Side-chain substitutions in a minibinder against a DUF1963 protein

The target is a bacterial DUF1963 domain-containing protein: MRWPWSAAPLPRLEDAQADVVLQDLLSRDGARITDAARTVAWLFSPSSLEALATHADLIEQRCQGIALGGMLISNQAHLKAALKRLRYWRAREGCLCALNPGYPFFDPRRLLEQGQMRLLSVGEAEGGWGECHAVACAQCGRHWQAIDREYHYPWWEWMAA

The starting minibinder is: NGALKEEAGLQAFNIAVYDALFEEFEKQNPGASPKAKKAAFRFIRAFMEEYKERLTEIYRALQ

In silico complex, binder last:
Amino acid sequence: MRWPWSAAPLPRLEDAQADVVLQDLLSRDGARITDAARTVAWLFSPSSLEALATHADLIEQRCQGIALGGMLISNQAHLKAALKRLRYWRAREGCLCALNPGYPFFDPRRLLEQGQMRLLSVGEAEGGWGECHAVACAQCGRHWQAIDREYHYPWWEWMAA
Amino acid sequence: NGALKEEAGLQAFNIAVYDALFEEFEKQNPGASPKAKKAAFRFIRAFMEEYKERLTEIYRALQ
Repeated sequence: MRWPWSAAPLPRLEDAQADVVLQDLLSRDGARITDAARTVAWLFSPSSLEALATHADLIEQRCQGIALGGMLISNQAHLKAALKRLRYWRAREGCLCALNPGYPFFDPRRLLEQGQMRLLSVGEAEGGWGECHAVACAQCGRHWQAIDREYHYPWWEWMAA
Repeated sequence: NGALKEEAGLQAFNIAVYDALFEEFEKQNPGASPKAKKAAFRFIRAFMEEYKERLTEIYRALQ
């Protein structure tokens, strides 16, 4: 897009928290977009997801061509994950935990703290490289293994068990 | 887009710098434990993040 894509006012949401996230995603400011994208990638609230999902296409269009930064991994990864989550929610494709393999930053310990996963066991990954968390999704009961793969950045490999 | 193209090149440069630093760590510390390697990962990331603007300046000078 070489032009401002809209002369019309940007949409607003009744929920103030979700509206702040939406305005950041629509801001064309790389830092605001990145921070909001991280928030959406971790979003579980059905009302917030429903409200934001309506605007997934506008969000993608407003973010086109904007360099988001990232030293060792592109911050575009966060925007991609956020958009995928909103579209997945809108399509009623299933439990949100199915998105875990597509986003390396899903730390199982944070999901456990939030009550989104229940702990089954903690083991050691092959070769002593890190921890392997066996967990069950609190919403659908699906079993996962989340394997610590840290190298350039904190990275978790999620595998259906 | 020129900004996106520069960003990709800079990220590839940063990855090469990271890999060179970790390769030197491995040469100096053969047989390092996974715990020691992870500490090195975290140190190298923190070091590079602190000097990110300097790394960008070097990258641009090499272009």

Every structure and binding outcome here comes from computation, and nothing has been measured.

Is the E7K variant predicted to bind the target less or more avidly than the starting design? Less avidly. In the binder's first helix, E7 rests against target A67 and G69 and hydrogen-bonds to the backbone of L68 and G69. Lysine keeps only the A67 contact, probably because it cannot accept hydrogen bonds from backbone amides as a carboxylate can. Binder N1 and N14 also lose their bonds to the target backbone. The starting design remains the parent, the best design so far, on which each round builds.

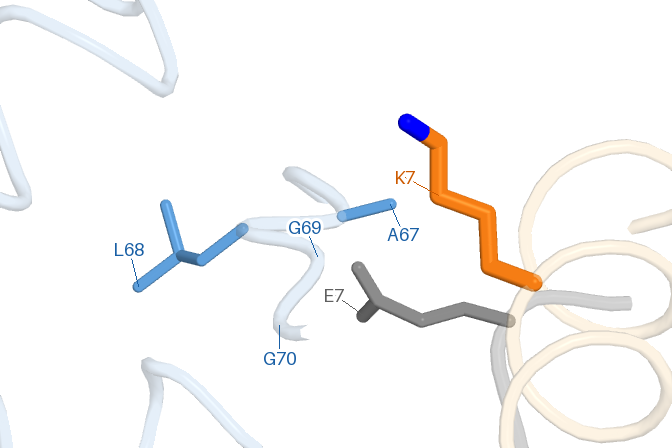
E7K beside target A67, L68 and G69, with the old side chain gray, the new one orange and target residues blue. Dashes in these pictures mark polar contacts in a single prediction; some don't hold up in repeat predictions, and the text doesn't count them.

True or false: with A3Y+I15V+P34W+R45F, the binder is no longer expected to bind as well as the parent? True, it binds less well in the prediction. In the second helix, W34 reaches more of the target around W129, but F45 gives up arginine's salt bridge to target E150 and its hydrogen bond to the Y151 backbone. Binder V15 meets target H152, while Y3 finds no lasting partner. The lost polar bonds may outweigh the added contact, though this round cannot separate the substitutions.

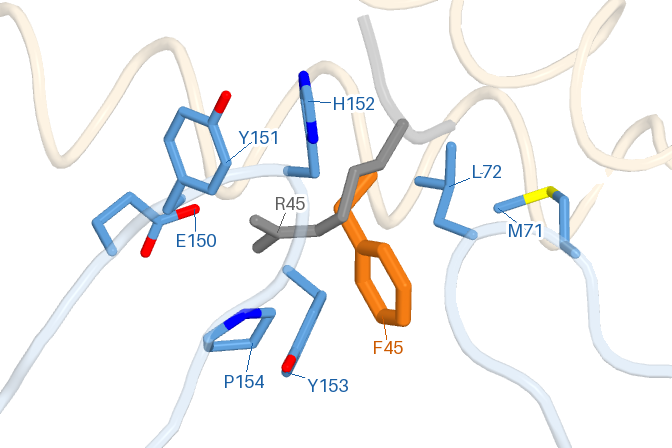
R45F with target M71, L72, E150 and Y151.

Is the Q11M+P34S+F41Y+E49V variant predicted to be a poorer binder than the parent? No, a roughly equivalent one, and the parent stays. Binder Q11 touches only target S74, whereas methionine lies along the loop from G70 to S74. S34 trades contact with target G128 for a hydrogen bond to the G127 backbone, Y41 keeps phenylalanine's partners, and position 49 still only grazes target M71. The substitutions may each matter little, or their effects may cancel.

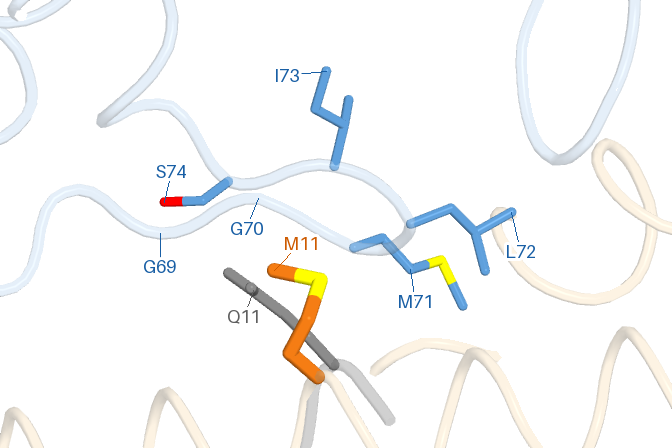
Q11M with target residues G69 to S74.

Relative to the parent, is the K37T variant modelled as a tighter or a looser binder? Tighter, and it becomes the new parent. Lysine and threonine both lean against target W129 from the second helix. Threonine is shorter and uncharged, but the contacts stay the same and do not explain the gain.

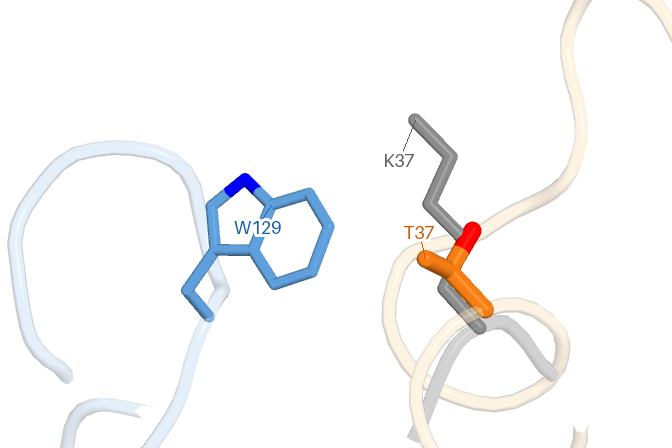
K37T next to target W129.

Is L4F+E7A harmful or helpful to predicted binding? Harmful, apparently. Phenylalanine, early in the first helix, adds target I66 to the G65 and A67 contacts that leucine makes. Alanine at position 7, however, only brushes target A67 and loses the bonds to the L68 and G69 backbone. Given the E7K result, the missing carboxylate is the likelier cause.

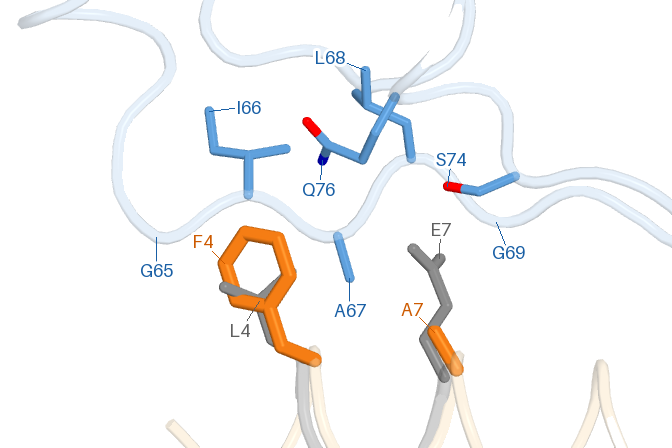
L4F+E7A with the target loop from G65 to G69.

Should we expect the K38W+M48V variant to bind less or more avidly than the parent? Far less avidly. In the parent's second helix, K38 lies against target W129, hydrogen-bonds to its backbone and pairs with D148, while M48 touches target M71. The variant cannot be placed reliably on the target, so its contacts are unknown. Losing the positive charge and shortening the methionine are both plausible causes.

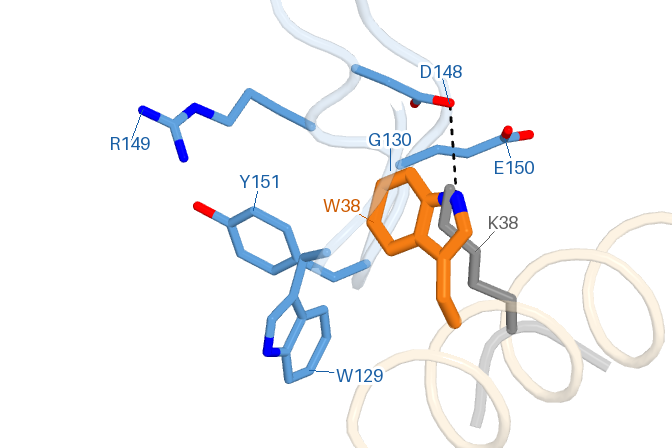
K38W with target W129, D148 and E150.

True or false: with L4D+Q11N, predicted binding falls below the parent's? True, and by a wide margin. Aspartate abandons leucine's contacts with target G65 and A67, a small patch that presumably suits a nonpolar side chain. N11 bonds to the backbone of target M71 in place of touching S74. Binder N1, E7 and K38 each lose a hydrogen bond to the target backbone, so the disturbance extends beyond the substituted positions.

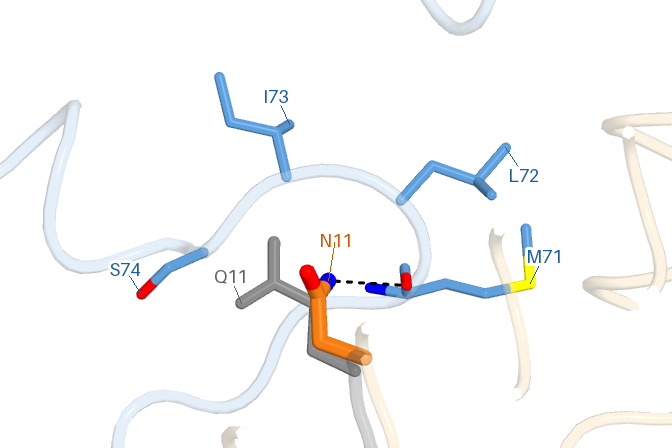
Q11N with target M71, L72, I73 and S74.

Is the A3F+E7W variant a poorer binder than the parent in the prediction? Yes, a much poorer one. F3 settles against target A67, which alanine only skims, and W7 touches target G69 and S74. Glutamate's hydrogen bonds to the loop disappear, as do backbone bonds made by binder N1 and K38. Aromatic bulk seems a poor replacement for those polar interactions.

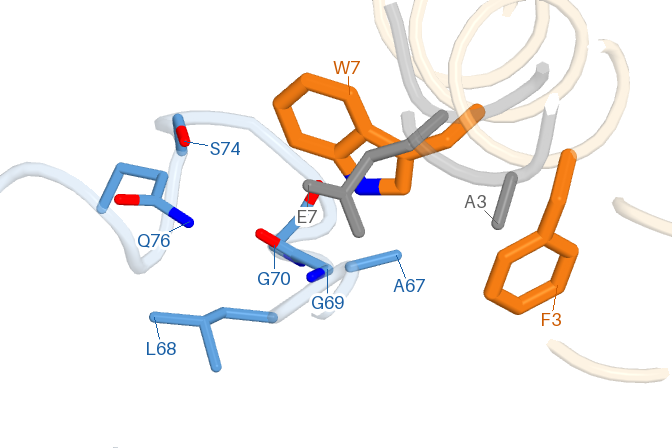
A3F+E7W with target A67, L68, G69 and S74.

Compared with the parent, is the E7R+Q11E+D19E+F22S variant predicted to be tighter or looser on the target? Much looser, with no trustworthy bound arrangement to inspect. The substitutions reverse the charge at position 7, add a charge at 11, lengthen the aspartate that bonds to target Y151 and H152, and remove a ring that touches Y151. Arginine may share lysine's difficulty at position 7, but any of these changes could contribute.

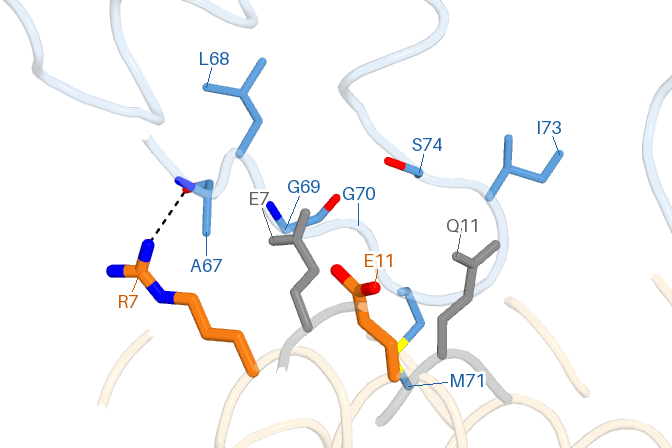
E7R+Q11E with target A67, L68, G69 and S74.

Does Y18L+M48I harm or help computed binding? It appears to harm it greatly. In the first helix, Y18 nestles among target L72, Y151 and H152 and bonds to the Y151 backbone. Leucine keeps L72 and H152 but loses Y151, and binder D19 loses its bond to Y151 too. I48 still touches target M71. The missing ring is a reasonable suspect, although a branched side chain at 48 may carry its own cost.

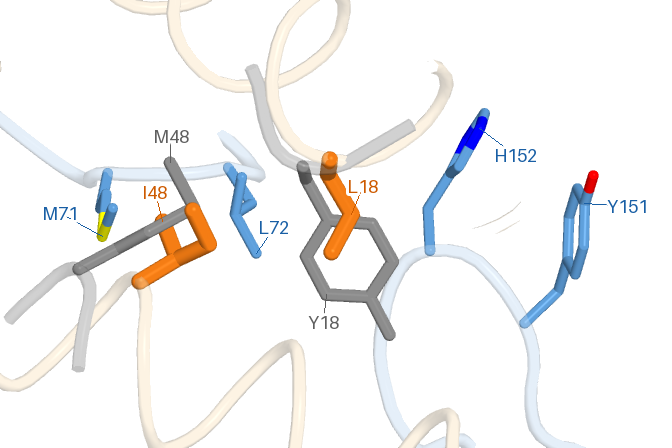
Y18L+M48I with target M71, L72, Y151 and H152.

Would you expect the N14Y variant to bind less or more avidly than the parent? Less avidly, according to the prediction. From the first helix, N14 both touches target M71 and hydrogen-bonds to its backbone. Tyrosine preserves the touch without the bond, which suggests that the short amide has the reach and geometry this stretch of backbone needs.

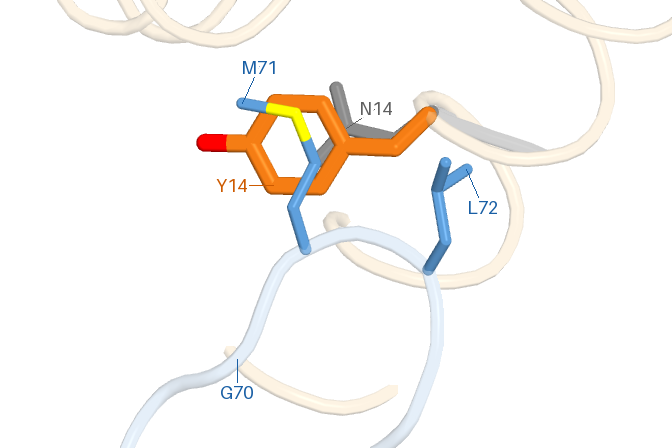
N14Y beside target G70, M71 and L72.

True or false: with R45F alone, the modelled binder no longer holds the target as well as the parent? True, it is predicted to bind less well. Phenylalanine keeps contact with target L72 and Y153 and adds M71, but forfeits the E150 salt bridge and the bond to the Y151 backbone. Binder Y18 also loses its bond to that backbone. Extra nonpolar contact apparently cannot make up for arginine's charged, hydrogen-bonding tip.

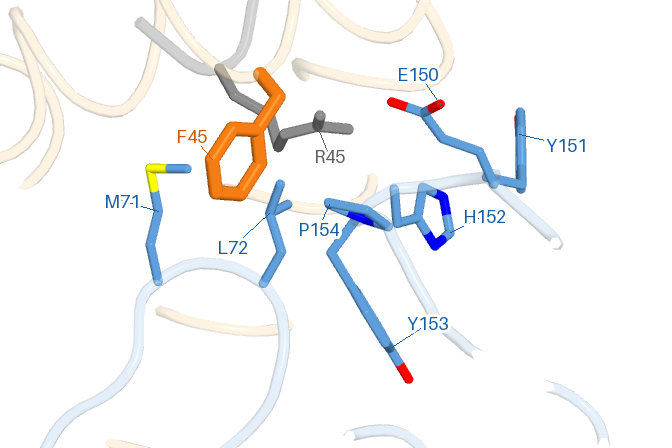
R45F with target L72, E150, Y151 and Y153.

Is the E7D+Q11L variant computed to be a poorer binder than the parent? No, a better one, and it takes over as parent, carrying K37T along. Aspartate is shorter than glutamate but still bonds to the backbone of target L68 and G69. Leucine extends position 11's contact from target S74 to the hydrophobic L72 and I73, and binder K38 gains a salt bridge to target E150. The leucine is a plausible source of the gain, though neither substitution is tested alone.

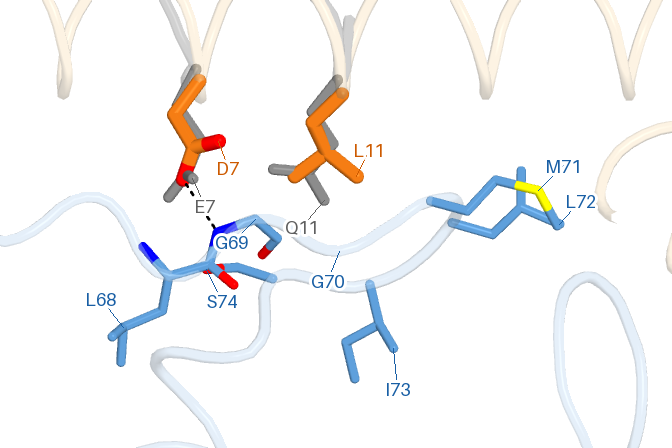
E7D+Q11L with the target loop from L68 to S74.

Relative to this parent, is the L4K+R45F variant expected to be a tighter or a looser binder? Far looser. K4 keeps contact with target G65 but loses A67. F45 again lacks the bonds to target E150 and Y151, and binder K38 loses its own bridge to E150. A new bridge from binder R42 to target D148 does not appear to compensate. The drop exceeds that for R45F alone, hinting at a cost from lysine, although the parents differ.

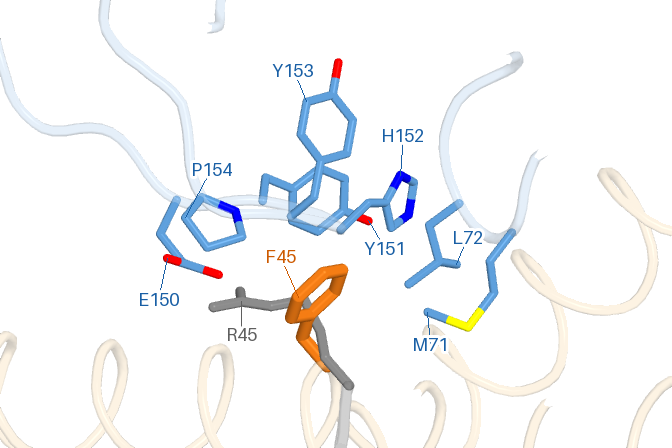
R45F with target M71, L72 and E150 to P154.

Is P34T+M48A harmful or helpful to modelled affinity? Very harmful, apparently. Threonine keeps proline's contact with target W129 but loses G128, and alanine scarcely reaches target M71. Binder D7 and N14 each lose a bond to the target backbone, and K38 loses its bridge to target E150. Reduced contact at two widely spaced points on the second helix may unsettle the whole interface.

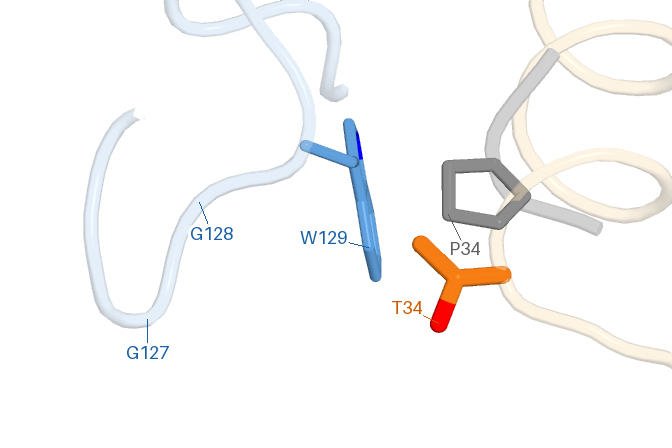
P34T beside target G127, G128 and W129.

Is the T37K variant predicted to bind less or more avidly than the parent? About equally avidly, so the parent keeps T37. The restored lysine touches target W129 as threonine does, while binder D7 loses its bond to the backbone of target L68. Threonine's earlier advantage thus seems to depend on the surrounding sequence.

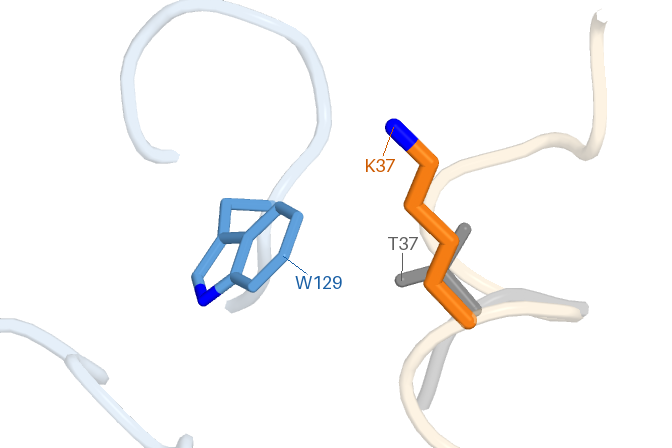
T37K next to target W129.

True or false: with D7F+T37W, the binder no longer matches the parent's predicted affinity? True, it falls far short, and no dependable placement on the target emerges. Phenylalanine's side chain cannot form aspartate's bonds to target L68 and G69, in keeping with the other losses of an acid at position 7. Tryptophan at 37 might also crowd target W129, but that is conjecture.

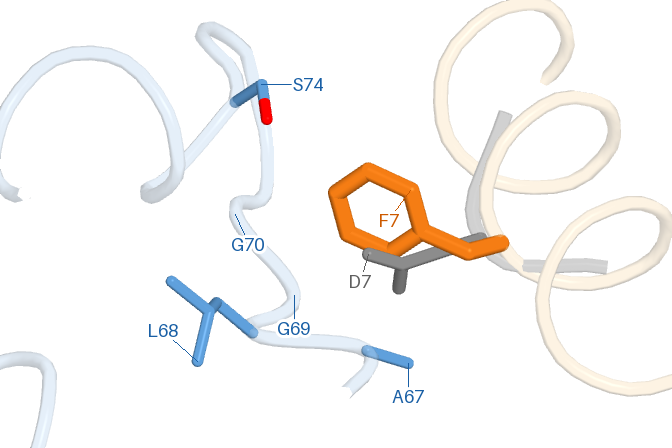
D7F, with the variant laid onto the parent's pose, beside target A67, L68 and G69.

Is the D7E+Y18F+T37K+F43Q variant predicted to be a poorer binder than the parent? No, it is a better one, and all its substitutions are kept. E7 retains the backbone bonds and regains close contact with target G69. F18 loses tyrosine's hydrogen bond yet still sits among target L72, Y151 and H152, suggesting that the ring matters more than the hydroxyl. K37 stays against target W129, and position 43 has no persistent target contact before or after. Elsewhere, binder R45 gains a bond to the backbone of target H152, while K38 touches target E150 without a salt bridge. No single substitution can be credited.

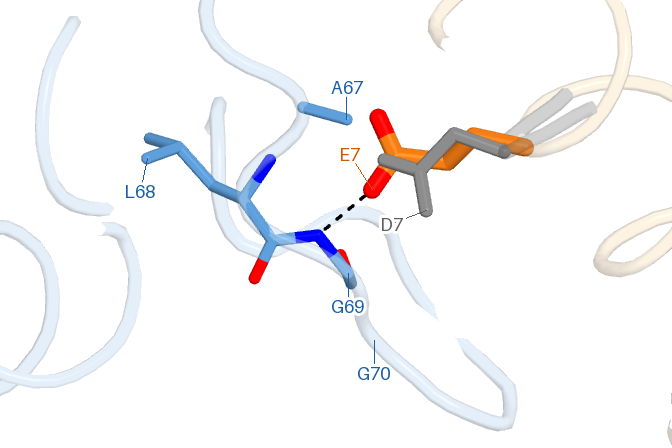
D7E with target A67, L68, G69 and G70.

This last variant is the best overall and is predicted to bind far better than the starting design. With positions 7 and 37 back at their original residues, it differs from the start by Q11L+Y18F+F43Q: NGALKEEAGLLAFNIAVFDALFEEFEKQNPGASPKAKKAAFRQIRAFMEEYKERLTEIYRALQ

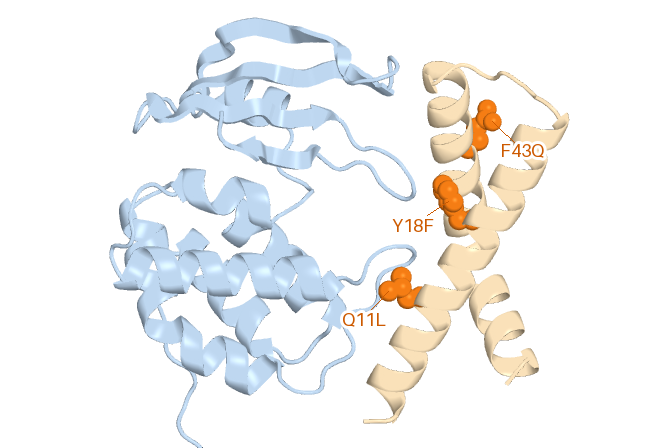
The final complex, with the target pale blue, the binder pale orange and the side chains that differ from the start as orange spheres.

Along the target loop from G65 to S74, the predictions favor a binder that combines backbone hydrogen bonds with nonpolar contact. Position 7 wants a carboxylate, glutamate or aspartate, to bond to target L68 and G69, and position 14 does better with asparagine than tyrosine at target M71. Leucines at 4 and 11 and methionine at 48 supply the nonpolar contact, though the evidence for them comes from combined substitutions.

Around target W129 and the stretch from D148 to P154, the predictions favor aromatic rings and positive charges. Binder R45, paired with target E150, has the most direct support. The best design also has K38 at target D148, an aromatic ring at 18 against Y151 and H152, and P34 against G128 and W129. Binder F41 and R42 add contacts to target E150, and position 37 accepts lysine or threonine.

The predictions argue against removing the acid at 7 or trading the polar groups at 14 and 45 for aromatic rings. Less directly, they also disfavor a charge at 4, loss of the ring at 18, tryptophan at 38, and short or branched side chains at 48. A bulkier residue that touches more of this target is generally a poor exchange for one that hydrogen-bonds to its loops.